The target is bacterial thioredoxin.

Target sequence: MGAVAELTGASFEQDVLKSEVPVLVDFWAPWCGPCRHIAPVVEELALENGESVKVAKVNIDDHPGIAESYGISSIPTLMVFKAGDVVERLVGVQPKQRMQEVLDAAKG

Starting binder: SEEEEAAERLREFRKGMAWLRRLARSRGRATARRAARQVLADLEPEPFVRYDPEFRELVEEFRELLRELQ

Structure prediction before any mutation:
């Protein structure tokens, strides 16, 4: 039970594409060591930003269609969605400050 | 149990192998090779590699994939 929602095909449309606030989406897989290392940081972002953003994750093994649609060729990859559009893409491990900066820009 | 944990980790890494093969087809050999090196770097320290023959075989499968992607 965490602040980061786990997405499926149906919930991706409702919770990301139709969201009224920006959404940070973490593309990950269980076999990805760096993905597991940043998971707590992504959870911190979800808690610290409250209702001003949504934070969610997509397991690329369970949802290869979503990953393919967004051209995921390396994980972790974080994407910020605003009004159904990708406004930022962060490939690889990024500092928490960088993640927060892109979320702040999306809010504004 | 330890055996159930090892089996789950093995299944996870086999899904990683499948993803790398799809990546090679969709994004090319160089992209897949970089990703494969990272997955192998995550796999090799797994404690099960030291005493589970299936994990040792999986390490060799990833090494062979890297050679294939040259």
């Amino acid at each position: 039970m965490g602040a980061v929602a786990e997405l499926t095909g149906a919930s991706f449309e409702q919770d990301v594409l139709k969201s009224e606030v920006p959404v940070l989406v973490d593309f990950w897989a269980p076999w990805c060591g760096p993905c597991r290392h940043i998971a707590p940081v992504v959870e911190e972002l979800a808690l610290e930003n409250g209702e001003s953003v949504k934070v969610a994750k997509v397991n690329i093994d369970d949802h290869p269609g979503i990953a393919e649609s967004y051209g995921i060729s390396s994980i972790p990859t974080l994407m910020v969605f605003k009004a159904g559009d990708v406004v930022e893409r962060l490939v690889g491990v990024q500092p928490k400050q960088r993640m927060q900066e892109v979320l702040d820009a999306a809010k504004g | 149990s330890e055996e159930e944990e090892a089996a789950e980790r093995l299944r996870e890494f086999r899904k990683g192998m499948a993803w790398l093969r799809r990546l090679a087809r969709s994004r090319g050999r160089a992209t897949a090779r970089r990703a494969a090196r990272q997955v192998l770097a995550d796999l090799e320290p797994e404690p099960f590699v030291r005493y589970d023959p299936e994990f040792r075989e999986l390490v060799e499968e990833f090494r062979e994939l890297l050679r294939e992607l040259q």

Everything said here about binding, structures and outcomes alike, comes from computed predictions rather than measurements.

Trial 1 makes the binder replacements E8R+K15R, and the result outperforms the starting design in silico. K15, on helix 1, simply rests against target D61. R15 keeps that contact and adds a hydrogen bond to the D61 backbone and a salt bridge to target D62. Arginine reaches further than lysine and has more hydrogen bond donors, which suits this acidic loop. Position 8 has no steady target contact as either residue, so R15 is the likelier cause, though the two are not tested apart. The pair becomes the running best.

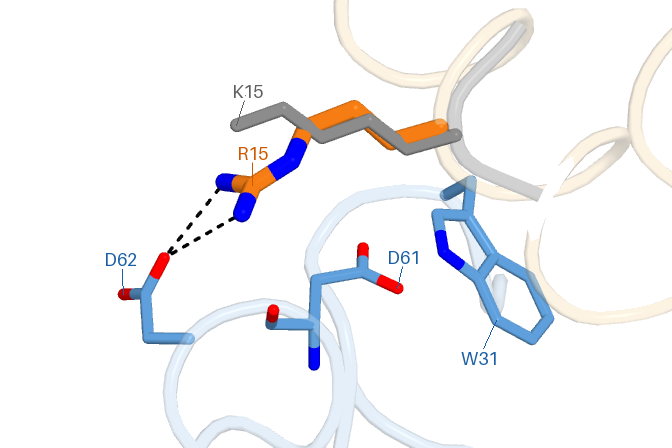
K15R beside target W31, D61 and D62, with the old side chain in gray, the new one in orange and target residues in blue. Only one of the repeated predictions is pictured each time, with dashes for its possible hydrogen bonds; the discussion ignores those that don't recur across predictions.

Trial 2 adds Q38F+D42N+E64R, and predicted binding improves. On helix 2, Q38 only grazes target P34, whereas F38 lies against target W31, C32, P34 and I75, a nonpolar patch at the active site that is a natural match for an aromatic ring. N42 keeps the hydrogen bond that D42 makes to the target G33 backbone, now without the charge. Position 64, on helix 3, stays clear of the target, and elsewhere binder R22 settles against target P64. F38 is the most visible change, but the credit belongs to the set, and all three are carried forward.

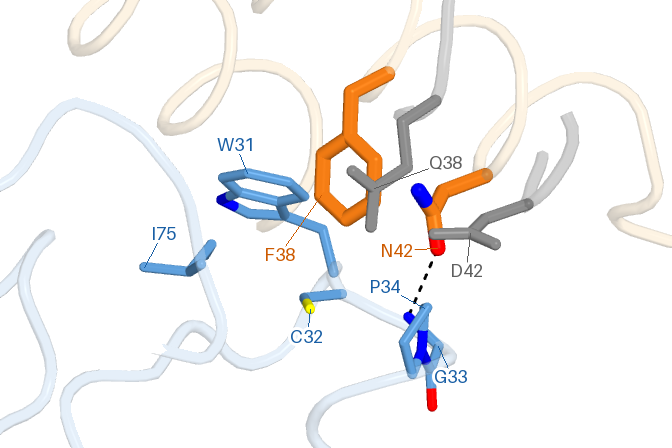
Q38F and D42N with target W31, C32, G33, P34 and I75.

In trial 3, T31V outperforms the running best in silico and is kept. Threonine and valine at this helix 2 position both just brush target S73, so the contacts do not explain the gain. Swapping a hydroxyl for a methyl group may suit the local packing.

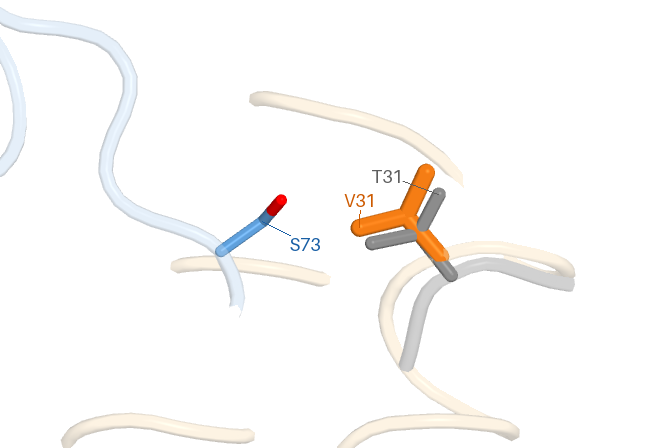
T31V next to target S73.

Trial 4 tries E12D+W19F, which reduces predicted binding. Both positions are on helix 1. D12 still touches target P30 and also reaches target W31, while F19 meets the same target residues as W19: W31, I60 and S73. The smaller ring may fill that space less well, but the shorter acid could equally be responsible. Neither is kept.

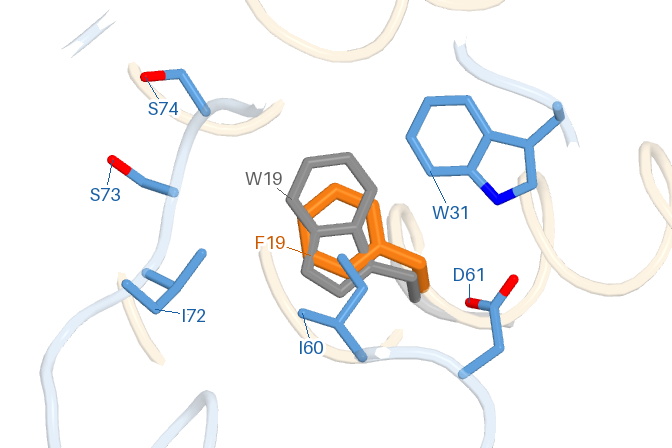
W19F among target W31, I60, D61, I72, S73 and S74.

With F48A, in trial 5, the design underperforms in silico. This binder loop position has no steady contact with the target before or after. Any explanation is indirect: the ring may help hold the binder's own fold together. F48 stays.

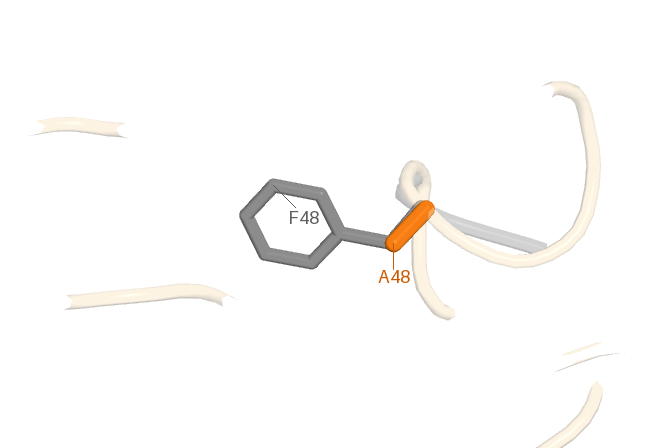
F48A, with no target residue near enough to draw.

Trial 6 combines R15K+V31H, and predicted binding falls sharply. K15 still touches target D61 and forms the salt bridge to D62, but the hydrogen bond to the D61 backbone and the packing against D62 are gone. Binder H31 presses on target S73, which valine only skims. The result agrees with trial 1 in suggesting that charge alone is not enough at position 15, although the bulkier histidine may contribute. Both are dropped.

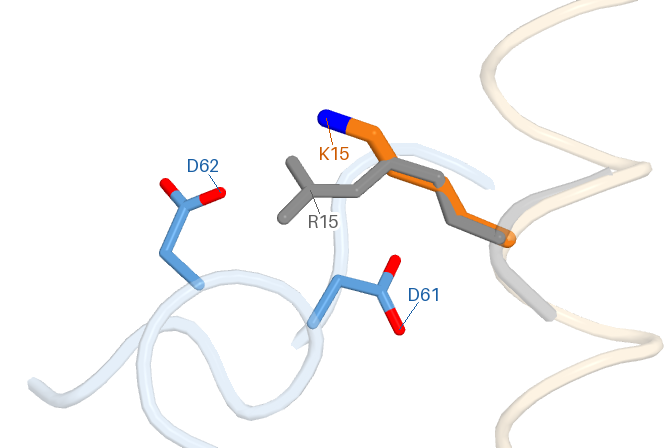
R15K facing target D61 and D62.

Trial 7, F55L, underperforms the running best by a wide margin in silico. Neither side chain at this helix 3 position holds a contact with the target. Binder R15 stops packing against target D62, which seems too small a change to account for the loss. As with F48, the ring may support the binder internally, and it is retained.

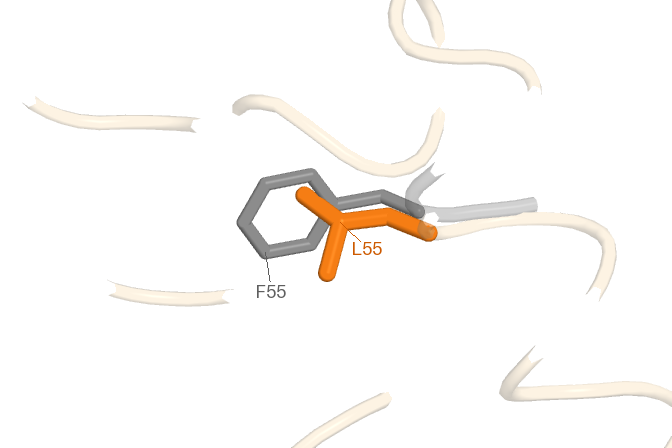
F55L, with no target residue within drawing range.

Trial 8 introduces R22K+L23F+A35V, and predicted binding is greatly reduced. In the running best, R22 lies on target P64, L23 lies on target S73, and A35 on helix 2 sits at the edge of that same serine. The variant cannot be placed on the target with confidence, so its contacts are unknown. Enlarging two side chains near S73 could crowd the site, and losing the arginine could matter too. None is adopted.

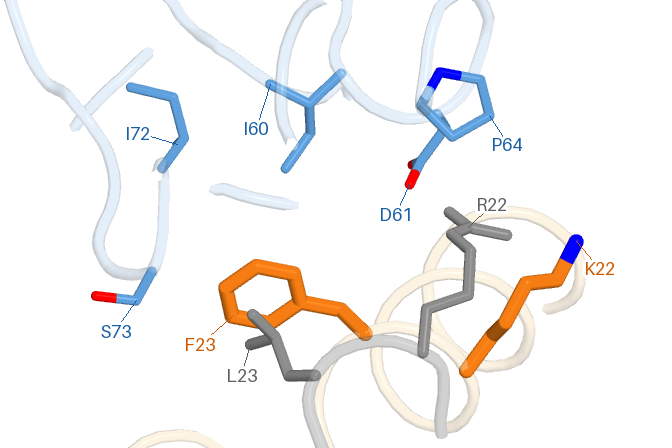
R22K and L23F near target I60, D61, P64, I72 and S73, with the variant laid onto the earlier design's pose.

For trial 9 the replacement is R37F, which fares much worse in silico. R37, on helix 2, has no steady target contact, yet the variant has no reliable docked position. The contacts offer no explanation. An aromatic ring in place of a charged, helix-friendly residue might disturb the binder itself. R37 remains.

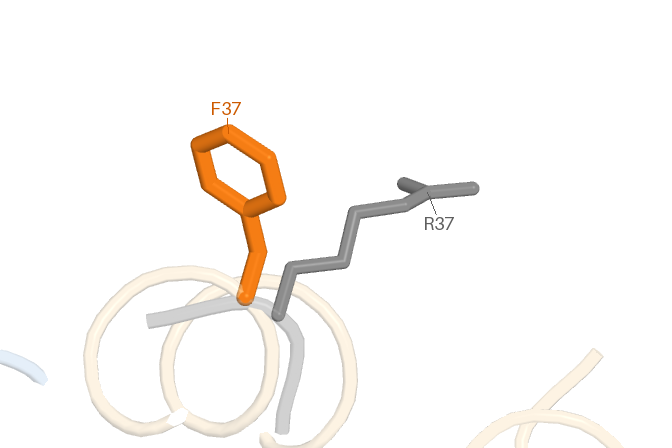
R37F, with no target residue close enough to show.

Trial 10 tests R22Q+V31A, and predicted binding drops steeply. The replacements shorten the side chains that meet target P64 and skim target S73, and remove a positive charge. Again the model gives no trustworthy arrangement of the complex, so the loss cannot be traced to either one. The running best stands.

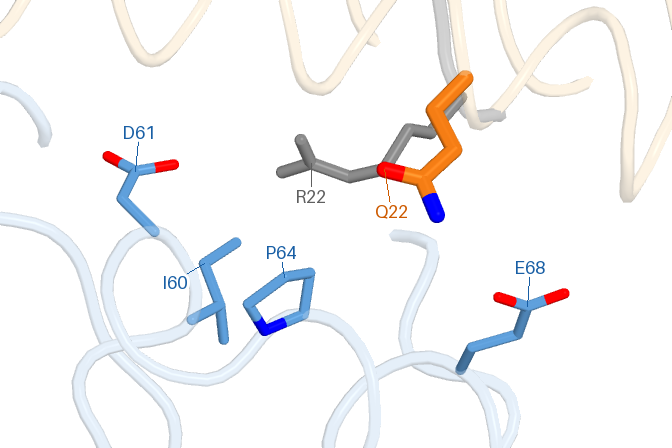
R22Q near target I60, D61, P64 and E68, with the variant superimposed on the earlier design's pose.

Trial 11 makes R22A alone, and it underperforms heavily in silico. Alanine loses the contact with target P64, and binder R15 no longer packs on target D62. This isolates position 22 and suggests that R22 could also have mattered in trials 8 and 10. Arginine offers a long stem to lay against the proline, and its charge may suit the nearby target acids D61 and E68. R22 is retained.

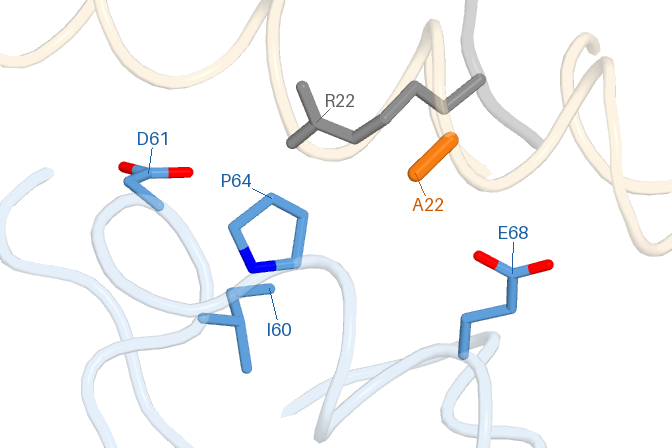
R22A with target I60, D61, P64 and E68.

In trial 12, L20V improves predicted binding and becomes the running best. Position 20, on helix 1, makes no steady target contact either way, but its neighbor W19 now also touches target S74. The smaller side chain may let the helix seat a little differently. R15 gives up its packing on target D62 while keeping the salt bridge, so losing that packing is probably not the main reason for the outcomes of trials 7 and 11.

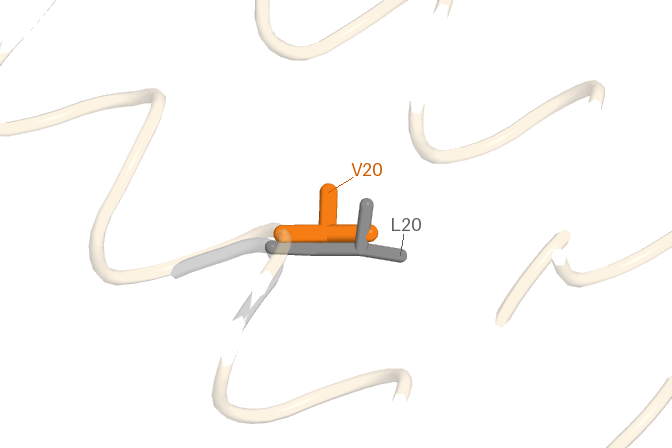
L20V, with no target residue near enough to appear.

Trial 13 is R9Q, and predicted binding is much reduced. R9, on helix 1, sits near target R36, a like charge, but it also donates a hydrogen bond to the target P30 backbone. Q9 has no steady contact at all. Further off, binder N42 trades its hydrogen bond to the target G33 backbone for packing on P34, and binder E44 gains a hydrogen bond to target H37. The anchoring by R9 appears to be worth more than any repulsion it brings, and it stays.

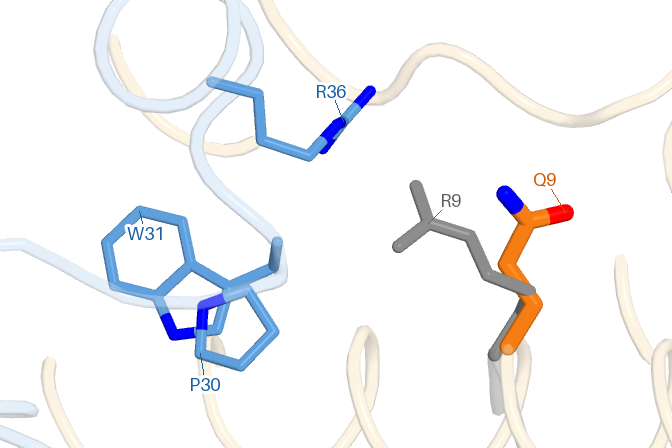
R9Q beside target P30, W31 and R36.

R22Y, in trial 14, underperforms the running best in silico. Tyrosine leaves target P64 and instead lies against target E68 and hydrogen bonds to it. The loss is smaller than with alanine, which fits a large side chain recovering part of what arginine provides. Still, the new hydrogen bond apparently does not make up for the proline contact or the charge, and tyrosine is not kept.

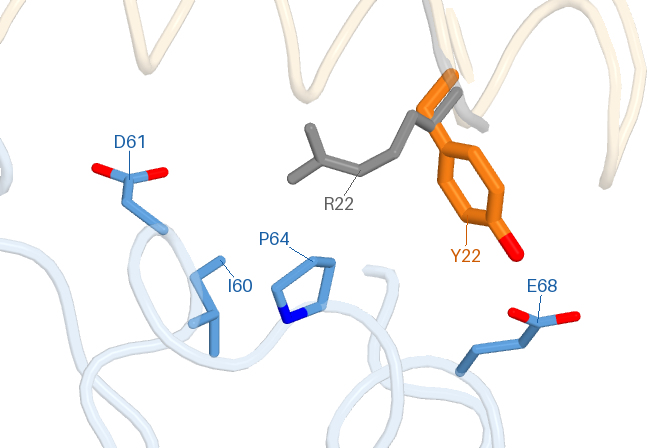
R22Y with target I60, D61, P64 and E68.

Trial 15 pairs R9V+R15Y, with a large fall in predicted binding. V9 loses the hydrogen bond to the target P30 backbone. Y15 still rests on target D61 but has neither the backbone hydrogen bond nor the salt bridge to D62. Binder W19 picks up a hydrogen bond to the target I72 backbone, which does not rescue the design. Two polar anchors disappear together, so their shares are unknown, and both arginines stay.

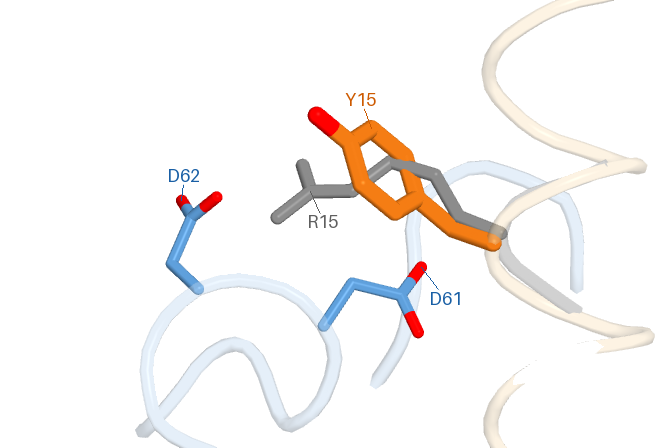
R15Y facing target D61 and D62.

Trial 16 brings R15T+G16F+V39I, which underperforms badly in silico. In the running best, R15 holds target D61 and D62, G16 lightly touches target W31 and D61, and V39 lies against W31. The variant yields no dependable binding geometry. Threonine cannot form the salt bridge, a ring may not fit where glycine sits so near the target, and isoleucine adds further bulk beside W31. Any of these could be responsible, and all are discarded.

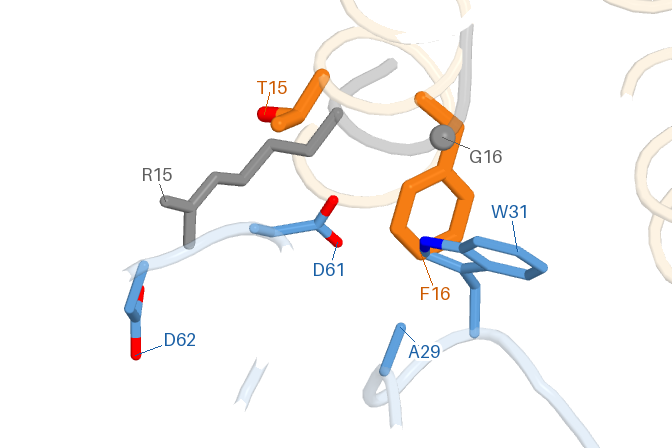
R15T and G16F near target A29, W31, D61 and D62, with the variant placed on the earlier design's pose.

Trial 17 tries F13W, and predicted binding is strongly reduced. Both rings at this helix 1 position pack against target W31, but with tryptophan, binder R9 loses its hydrogen bond to the target P30 backbone. The larger ring may push that part of the helix out of place, which would echo the loss of the same bond in trials 13 and 15. F13 is kept.

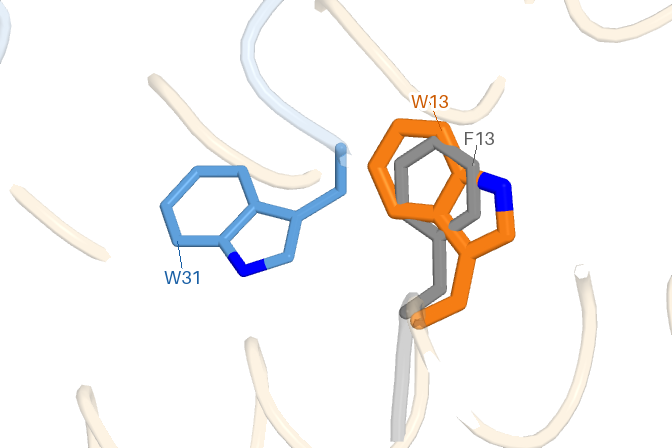
F13W against target W31.

The best design overall is the one from trial 12, carrying E8R+K15R+L20V+T31V+Q38F+D42N+E64R. It far outperforms the starting design in silico, and its interface is predicted with confidence.

Final binder: SEEEEAARRLREFRRGMAWVRRLARSRGRAVARRAARFVLANLEPEPFVRYDPEFRELVEEFRRLLRELQ

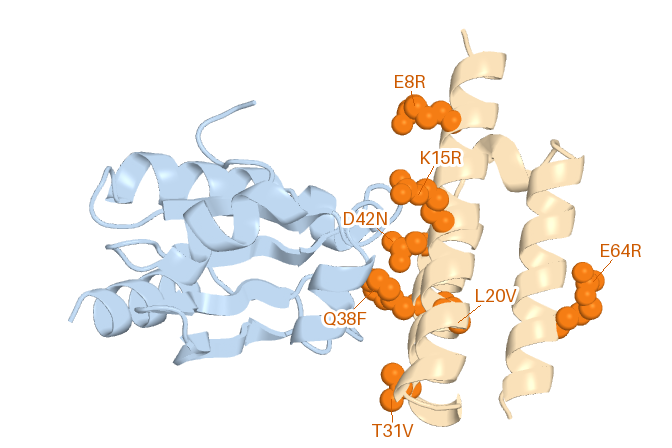
The final complex, with the target in pale blue, the binder in pale orange and the side chains that differ from the start as orange spheres.

The predictions favor a binder that surrounds target W31 with well-fitted nonpolar side chains: F13, W19, F38 and V39. Binder F38 extends this cover to target C32, P34 and I75, and W19 extends it to I60, S73 and S74, while L23 also meets S73 and E12 meets P30.

Around that center, they favor arginines: binder R9 for the target P30 backbone, R15 for the D61 backbone and the D62 charge, and R22 for P64. Binder N42 and R27 add hydrogen bonds to the backbones of target G33 and E68. Away from direct contact, valine is preferred at position 20, as it is at the barely contacting position 31.

The changes to avoid, according to the predictions, are replacing the arginines at 9, 15 or 22 and enlarging F13. Added bulk near target W31 or S73 and a smaller ring at 19 are also suspect, though these appear only in combinations. Finally, binder R37, F48 and F55 are best left in place, since the replacements tried there reduce predicted binding even though none of the three holds a steady contact with the target.